Side-chain changes in a minibinder against the co-chaperonin GroES

The target, GroES from Candidatus Saccharibacteria: MISPIKPMAHYVVAVKEKKPEKTASGIFLPESAQEKSEAAKVVAVGSAAKDVADGERVVYKNYAATTIKLDKEEYLIIKDEDILATIE

The starting binder, a helical protein of 86 residues: NELEGMKRFLKGILEELHELAMKAPEEQRDRFRRMYRAARANINRAESPEEAKEQALEYIESLLRYSEDPRFRAVLEEKYEFIQQQ

Predicted complex (target, then binder):
Amino acid sequence: MISPIKPMAHYVVAVKEKKPEKTASGIFLPESAQEKSEAAKVVAVGSAAKDVADGERVVYKNYAATTIKLDKEEYLIIKDEDILATIE
Amino acid sequence: NELEGMKRFLKGILEELHELAMKAPEEQRDRFRRMYRAARANINRAESPEEAKEQALEYIESLLRYSEDPRFRAVLEEKYEFIQQQ
């Protein structure tokens, strides 16, 4: 998916990834916990945001993302310094 | 099986495009390596042929975002259309 949002130099745009409805032990997760996932897939990267690239899955600080809705899609705008890790 | 066959087919195309992407200026190469690695991982994670195709198309779209060479862009557009038809 190409992002309609061009992030400023030290920002990235991402989309939330759905967590499984169950833990590894098979217990259902409540929907509210799933919606507060700290994982996202990067769809655009600002010109100075290093250590992250399009397509990578990232973990970011809780409450560090700004959410914006465009064309019925939700996007997260995250400062590169608030990205904690990539997941592969 | 059909899913694994699709994954191998798509990753072959991605590898060809990646080799072309590595002809870019040095400052873009680390970005393109990470994009390629991510795209392969996303394809491997896919649970259907349609999902795998979507991941490959997203990779091509991302390359188009950063690529200014018209010859490379033409190859990217050709592969995009080819994958859509699979």

Residues are numbered sequentially along each chain. The site combines strands and loops of GroES. From binder helix 2, Arg34 lies across target Asp51, Val52, Ala53 and Glu56, while Ala38 and Asn42 meet target Gly55. From helix 3, Glu58 and Glu61 meet the target's N-terminus, Gln55 hydrogen-bonds to target Lys41, and Ser62 and Tyr66 rest on target Asp54.

Every structure and binding effect described here is computed, not measured. Each mutant is made from, and compared with, the best design so far, called the incumbent.

1. Changing Arg34 to Phe and Arg37 to His, both in helix 2, gives a mutant that ranks far worse. In the incumbent, Arg34 forms a salt bridge with target Glu56 and a hydrogen bond to the backbone of Asp51, while Arg37 pairs with target Glu88. The mutant has no reliable pose. Losing positive charge opposite these acidic residues is a plausible cause, but the two changes cannot be separated.

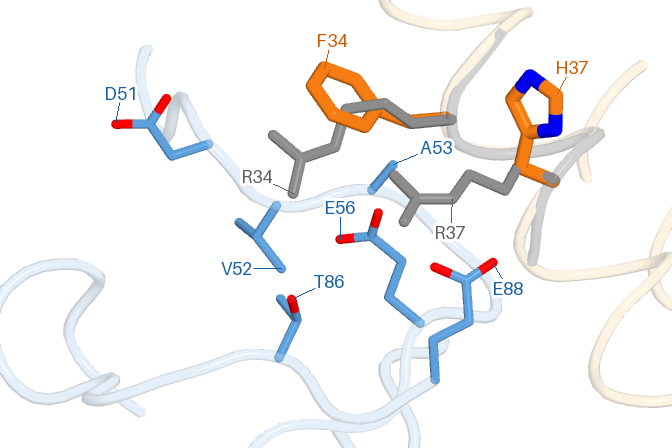
Arg34 to Phe and Arg37 to His, overlaid on the earlier pose near target Asp51, Glu56 and Glu88, with old side chains gray, new ones orange and target residues blue. Dashes in these pictures mark polar contacts in a single prediction; the description keeps to bonds found in a majority of the models.

2. Glu58 to Leu with Arg65 to Gln, in helix 3, underperforms in silico. Glu58 pairs with target Lys41 and hydrogen-bonds to the Met1 backbone, and leucine can do neither. Arg65 only grazes target Val43 and Asp54. The mutant's placement is uncertain, and either change could be responsible.

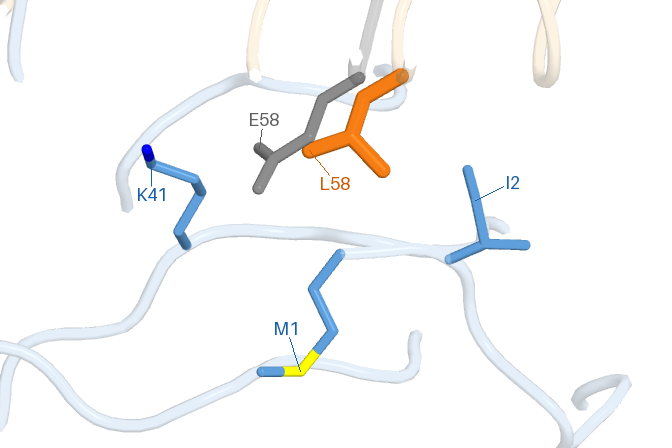
Glu58 to Leu, near target Met1, Ile2 and Lys41.

3. Arg45 to Phe, in helix 2, is expected to hurt. The arginine lies against target Arg57 despite their like charges. Phenylalanine removes that apparent repulsion and contacts target Arg57 and Ala24, so the contacts do not explain the decline.

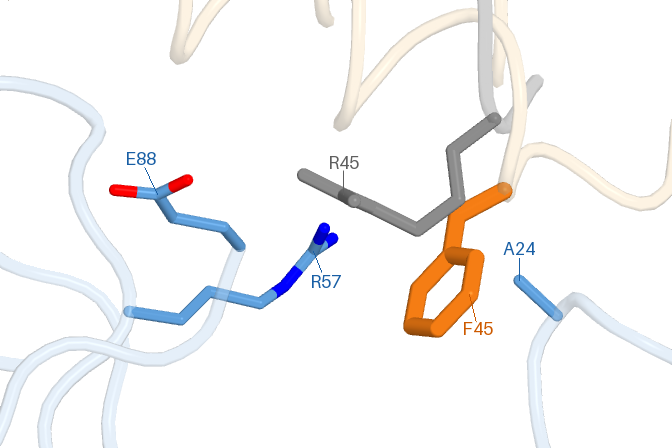
Arg45 to Phe, with target Ala24, Arg57 and Glu88.

4. With Gly5 changed to Ala in helix 1, the ranking is essentially unchanged. Alanine generally favors a helix more than glycine does, but neither residue makes lasting contact with the target. The change is not kept.

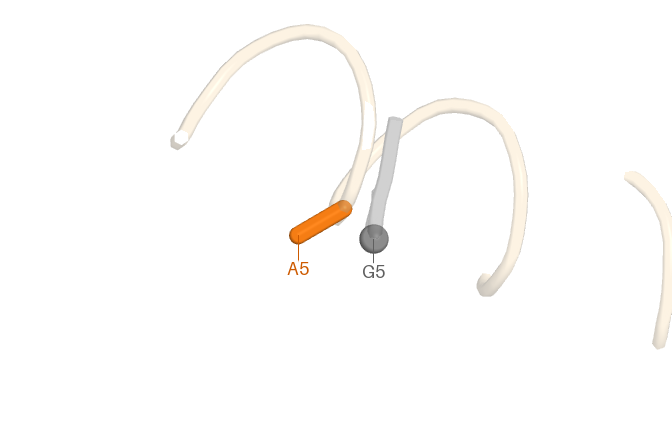
Gly5 to Ala, with no target residue near enough to draw.

5. Asn42 to Asp, in helix 2, is predicted to destabilize the complex. The asparagine hydrogen-bonds to the backbone of target Gly55. Aspartate has a similar shape but lacks the amide's hydrogen-bond donor, which may matter here, although the mutant's pose is too uncertain to tell.

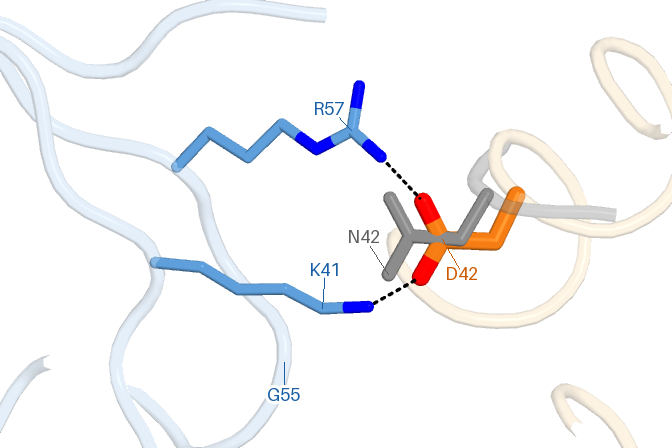
Asn42 to Asp, near target Lys41, Gly55 and Arg57.

6. Ala41 to Val, in helix 2, ranks about level with the incumbent. Both side chains merely brush target Glu88. Binder Ser62 gains a hydrogen bond to target Asp54, while Arg34 loses its packing on target Val52. Alanine stays.

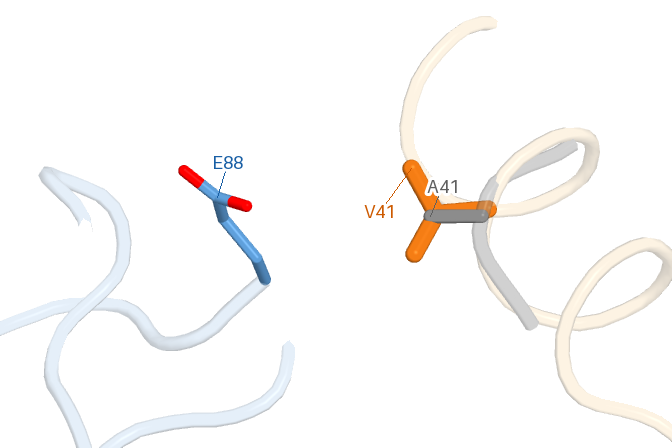
Ala41 to Val, beside target Glu88.

7. Tyr66 to Trp, in helix 3, outperforms the incumbent in silico. Tyrosine packs against target Asp54 and hydrogen-bonds to it. Tryptophan keeps a hydrogen bond to Asp54 and lays its larger ring on target Val45 and Ser47, while binder Arg65 gains a hydrogen bond to the target's Val43 backbone. Wider coverage with the polar contact preserved probably explains the gain. This mutant becomes the incumbent.

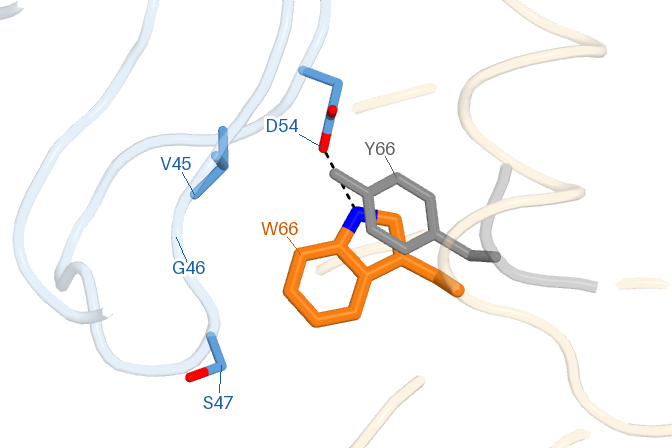
Tyr66 to Trp, with target Val45, Ser47 and Asp54.

8. Arg71 to Glu together with Tyr80 to Phe, both in helix 4, ranks better. Position 71 stays clear of the target before and after. Tyr80 also has no steady contact, whereas Phe80 packs on target Ile2, a suitable partner for a nonpolar ring. That contact may contribute, but neither change is tested alone. Both are carried forward.

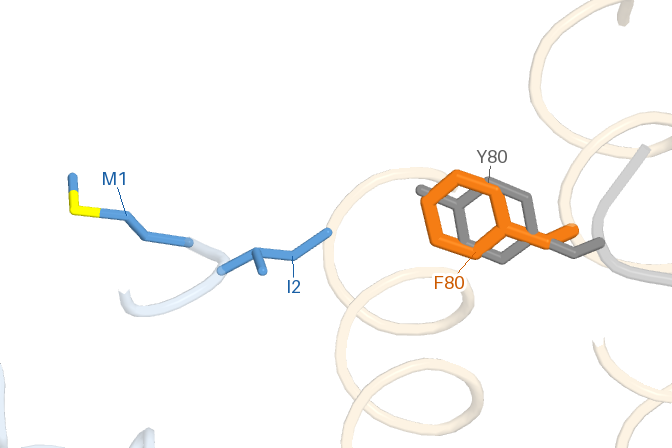
Tyr80 to Phe, near target Met1 and Ile2.

9. Glu58 to Leu, now by itself, ranks worse. Leucine packs on target Val43 but gives up the Lys41 salt bridge and the contacts with Met1. Binder Arg31 gains a hydrogen bond to the target's Val52 backbone and a salt bridge with Asp54. These additions apparently cannot replace what the glutamate provides.

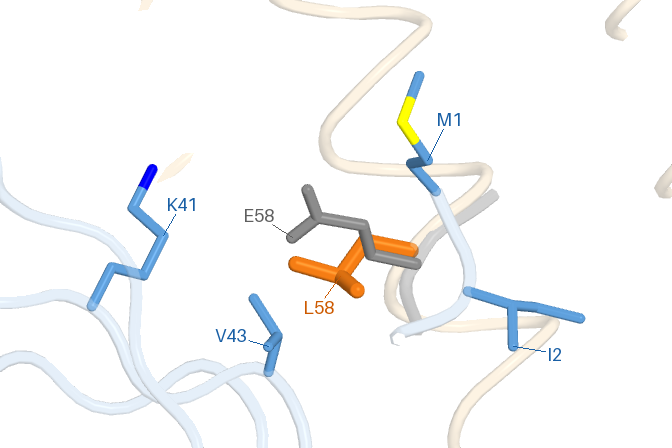
Glu58 to Leu, among target Met1, Ile2, Lys41 and Val43.

10. Trp66 to Phe is predicted to destabilize the complex greatly. The smaller ring has no hydrogen-bond donor and makes only glancing contact with target Val45 and Asp54. Binder Ser62 picks up a hydrogen bond to Asp54, but this seems a poor substitute for tryptophan's combination of packing and polarity.

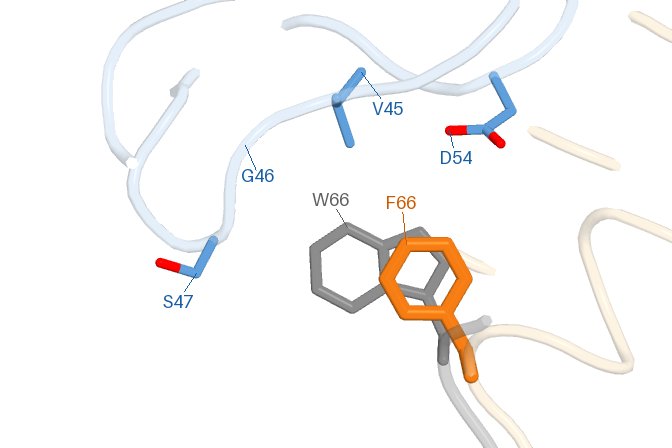
Trp66 to Phe, with target Val45, Ser47 and Asp54.

11. Returning Trp66 to Tyr underperforms by a wide margin in silico. Tyrosine hydrogen-bonds to target Asp54 but no longer covers Val45 and Ser47. Binder Arg65 also loses its hold on target Val43 and Ala44, and binder Glu54 its hydrogen bond to the Met1 backbone. A donor alone thus seems insufficient at position 66, and the size of the ring appears to count.

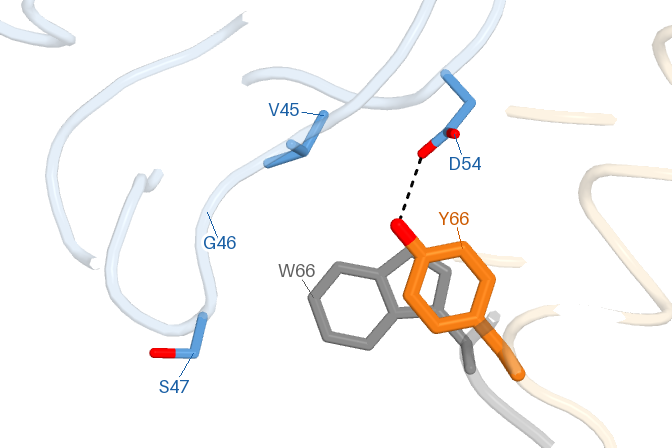
Trp66 to Tyr, with target Val45, Ser47 and Asp54.

12. Asn42 to Asp, repeated on the present incumbent, ranks far worse. Aspartate trades the hydrogen bond to the target's Gly55 backbone for a salt bridge with target Lys41. Binder Glu54, Arg65 and Trp66 each lose a contact as well, suggesting that the new ion pair comes at the expense of the wider fit.

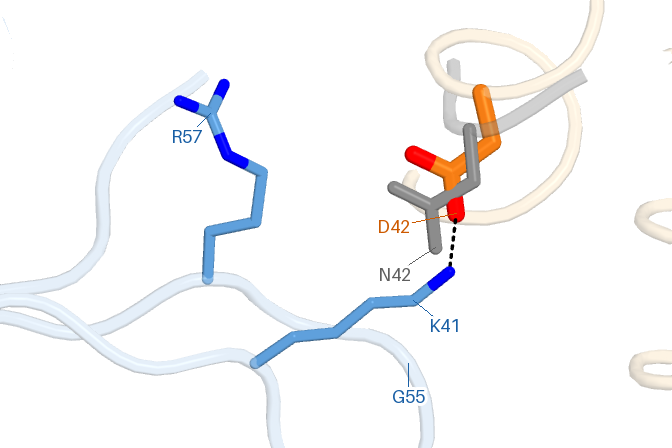
Asn42 to Asp, among target Lys41, Gly55 and Arg57.

13. Glu58 to Met combined with Glu61 to Leu is expected to hurt badly. The incumbent's glutamates engage target Met1, Ile2 and Lys41. With both made hydrophobic, no dependable pose emerges. The lost acidic character may be the cause, though each change's share is unknown.

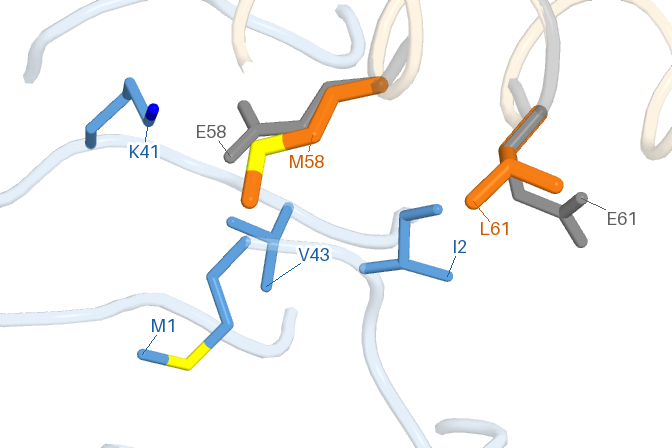
Glu58 to Met and Glu61 to Leu, overlaid on the earlier pose near target Met1, Ile2, Lys41 and Val43.

14. A mutant carrying Arg31 to Lys in helix 2 and Glu58 to Ala underperforms in silico. Like the arginine, Lys31 only skims target Val45, Val52 and Ala53. Ala58 still touches target Met1 but loses the backbone hydrogen bond and the Lys41 salt bridge, and binder Glu54 loses its own bond to Met1. The result fits a need for Glu58, although the lysine may contribute.

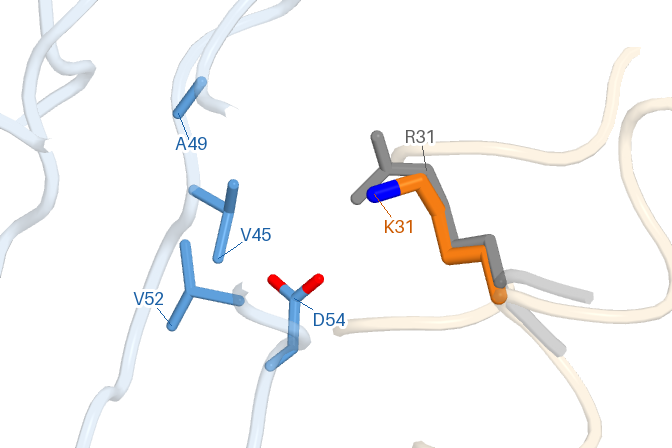
Arg31 to Lys, near target Val45, Ala49, Val52 and Asp54.

15. Arg45 to Glu ranks worse. The charge reversal creates a salt bridge with target Arg57 but places a carboxylate near target Glu88, exchanging one like-charge pairing for another. Since phenylalanine also ranks below arginine, a long, positive side chain may suit these mixed surroundings better than the nearby Arg57 suggests.

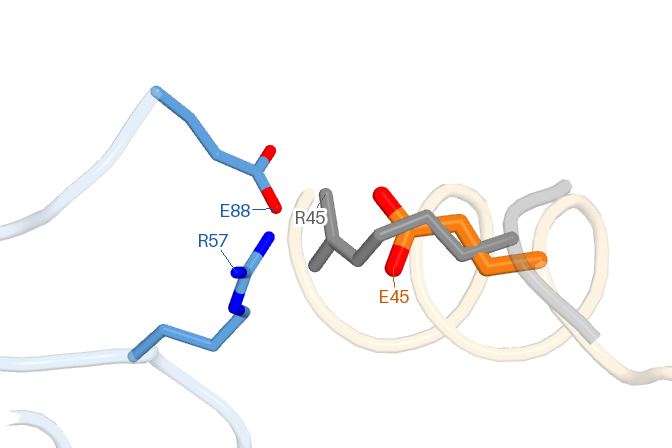
Arg45 to Glu, with target Arg57 and Glu88.

16. On its own, Glu61 to Leu is predicted to be strongly destabilizing. The glutamate packs on target Ile2, which might seem a natural partner for leucine. Instead the binder adopts a different pose, with Leu61 against target Met8 and Ile77. An exposed hydrophobic residue here may favor a competing arrangement.

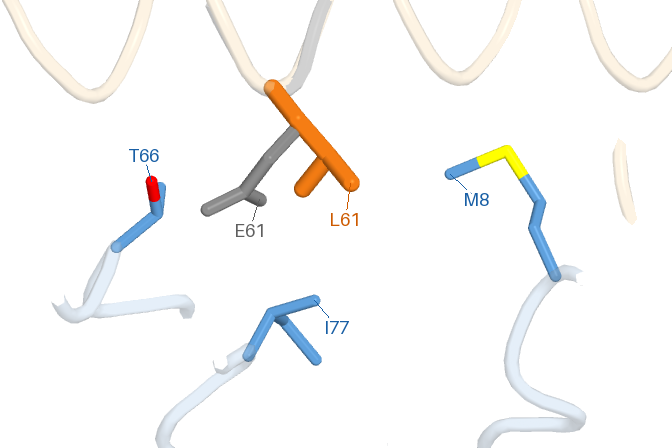
Glu61 to Leu, with the earlier binder overlaid on the new pose, near target Met8, Thr66 and Ile77.

17. Lengthening Asn42 to Gln ranks far worse. The amide still hydrogen-bonds to the backbone of target Gly55, so the contacts offer no explanation. The extra methylene may be hard to accommodate so close to the target's main chain.

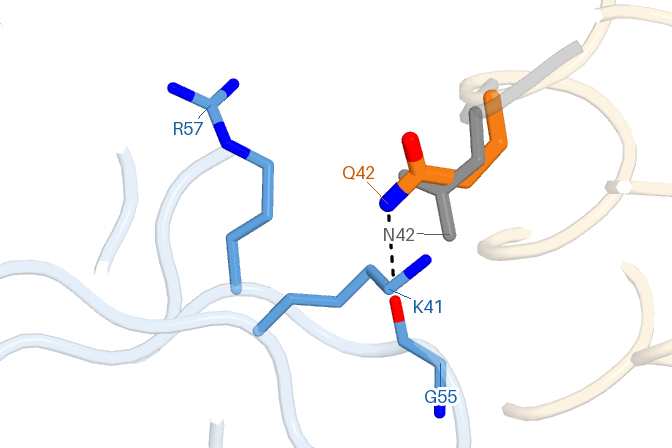
Asn42 to Gln, with target Lys41, Gly55 and Arg57.

18. Asn42 to His is expected to hurt. Histidine keeps the bond to target Gly55 and adds packing on target Lys41 and Arg57. However, binder Arg34 loses its packing on Val52, Trp66 loses its packing on Ser47, and Arg65 shifts its backbone hydrogen bond from target Val43 to Val45. Taken together, the mutants at position 42 suggest a need for a donor that is both small and neutral.

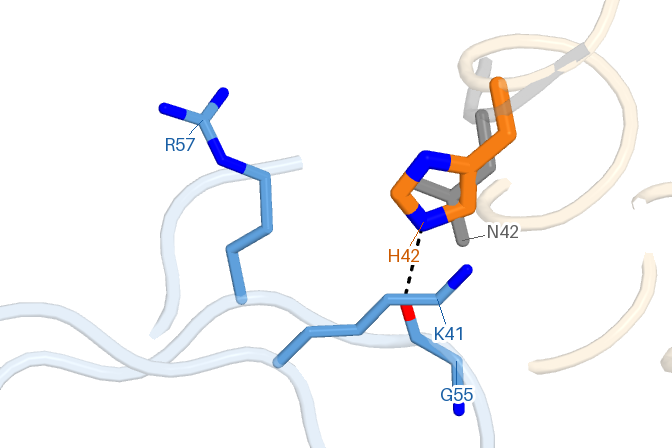
Asn42 to His, with target Lys41, Gly55 and Arg57.

19. Shortening Glu61 to Asp is predicted to stabilize the complex. Both residues pack on target Ile2, so no new contact accounts for the gain. Unlike leucine, aspartate preserves the negative charge, and its shorter side chain may fit more comfortably. The change is kept.

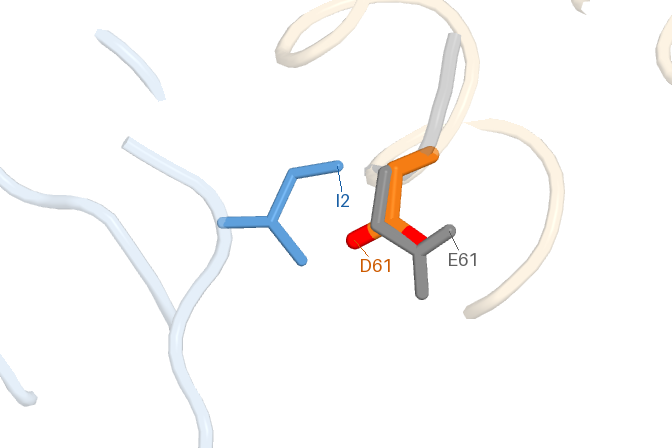
Glu61 to Asp, beside target Ile2.

The best design carries Glu61 to Asp, Tyr66 to Trp, Arg71 to Glu and Tyr80 to Phe. It ranks far better than the starting binder, and its interface is predicted with confidence.

Its sequence is: NELEGMKRFLKGILEELHELAMKAPEEQRDRFRRMYRAARANINRAESPEEAKEQALEYIDSLLRWSEDPEFRAVLEEKFEFIQQQ

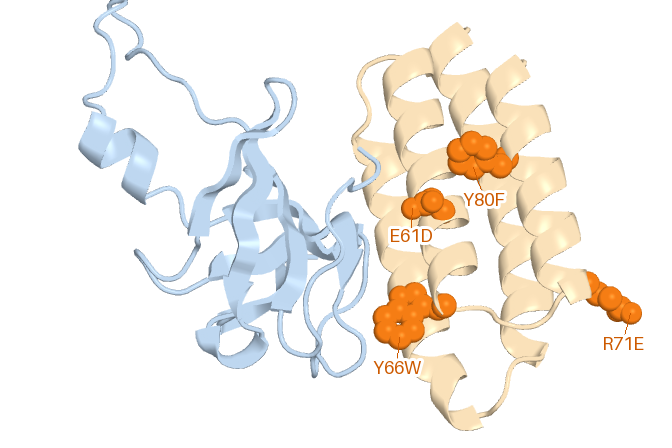
The final complex, with the target pale blue, the binder pale orange and the side chains that differ from the start as orange spheres.

For this face of GroES, the predictions favor a binder that meets exposed backbone and charged residues with closely fitted polar side chains. On helix 2, Arg34 spans target Asp51 to Ala53 and pairs with Glu56, although it is never changed alone. Position 42 favors asparagine against the target's Gly55 backbone, and position 45 favors arginine over phenylalanine or glutamate. On helix 3, position 58 favors glutamate linking target Met1 and Lys41, and position 61 a short acidic residue beside target Ile2. Position 66 favors tryptophan, which covers target Val45 and Ser47 while hydrogen-bonding to Asp54. Binder Arg31, Glu54 and Arg65 add backbone hydrogen bonds and Phe80 packs on Ile2, but their individual worth is untested.

The predictions disfavor hydrophobic replacements at binder positions 58 and 61, smaller rings at 66, and acidic or larger residues at 42. They also caution against judging a change by one new salt bridge or packing contact, which can accompany a poorer result for the whole complex.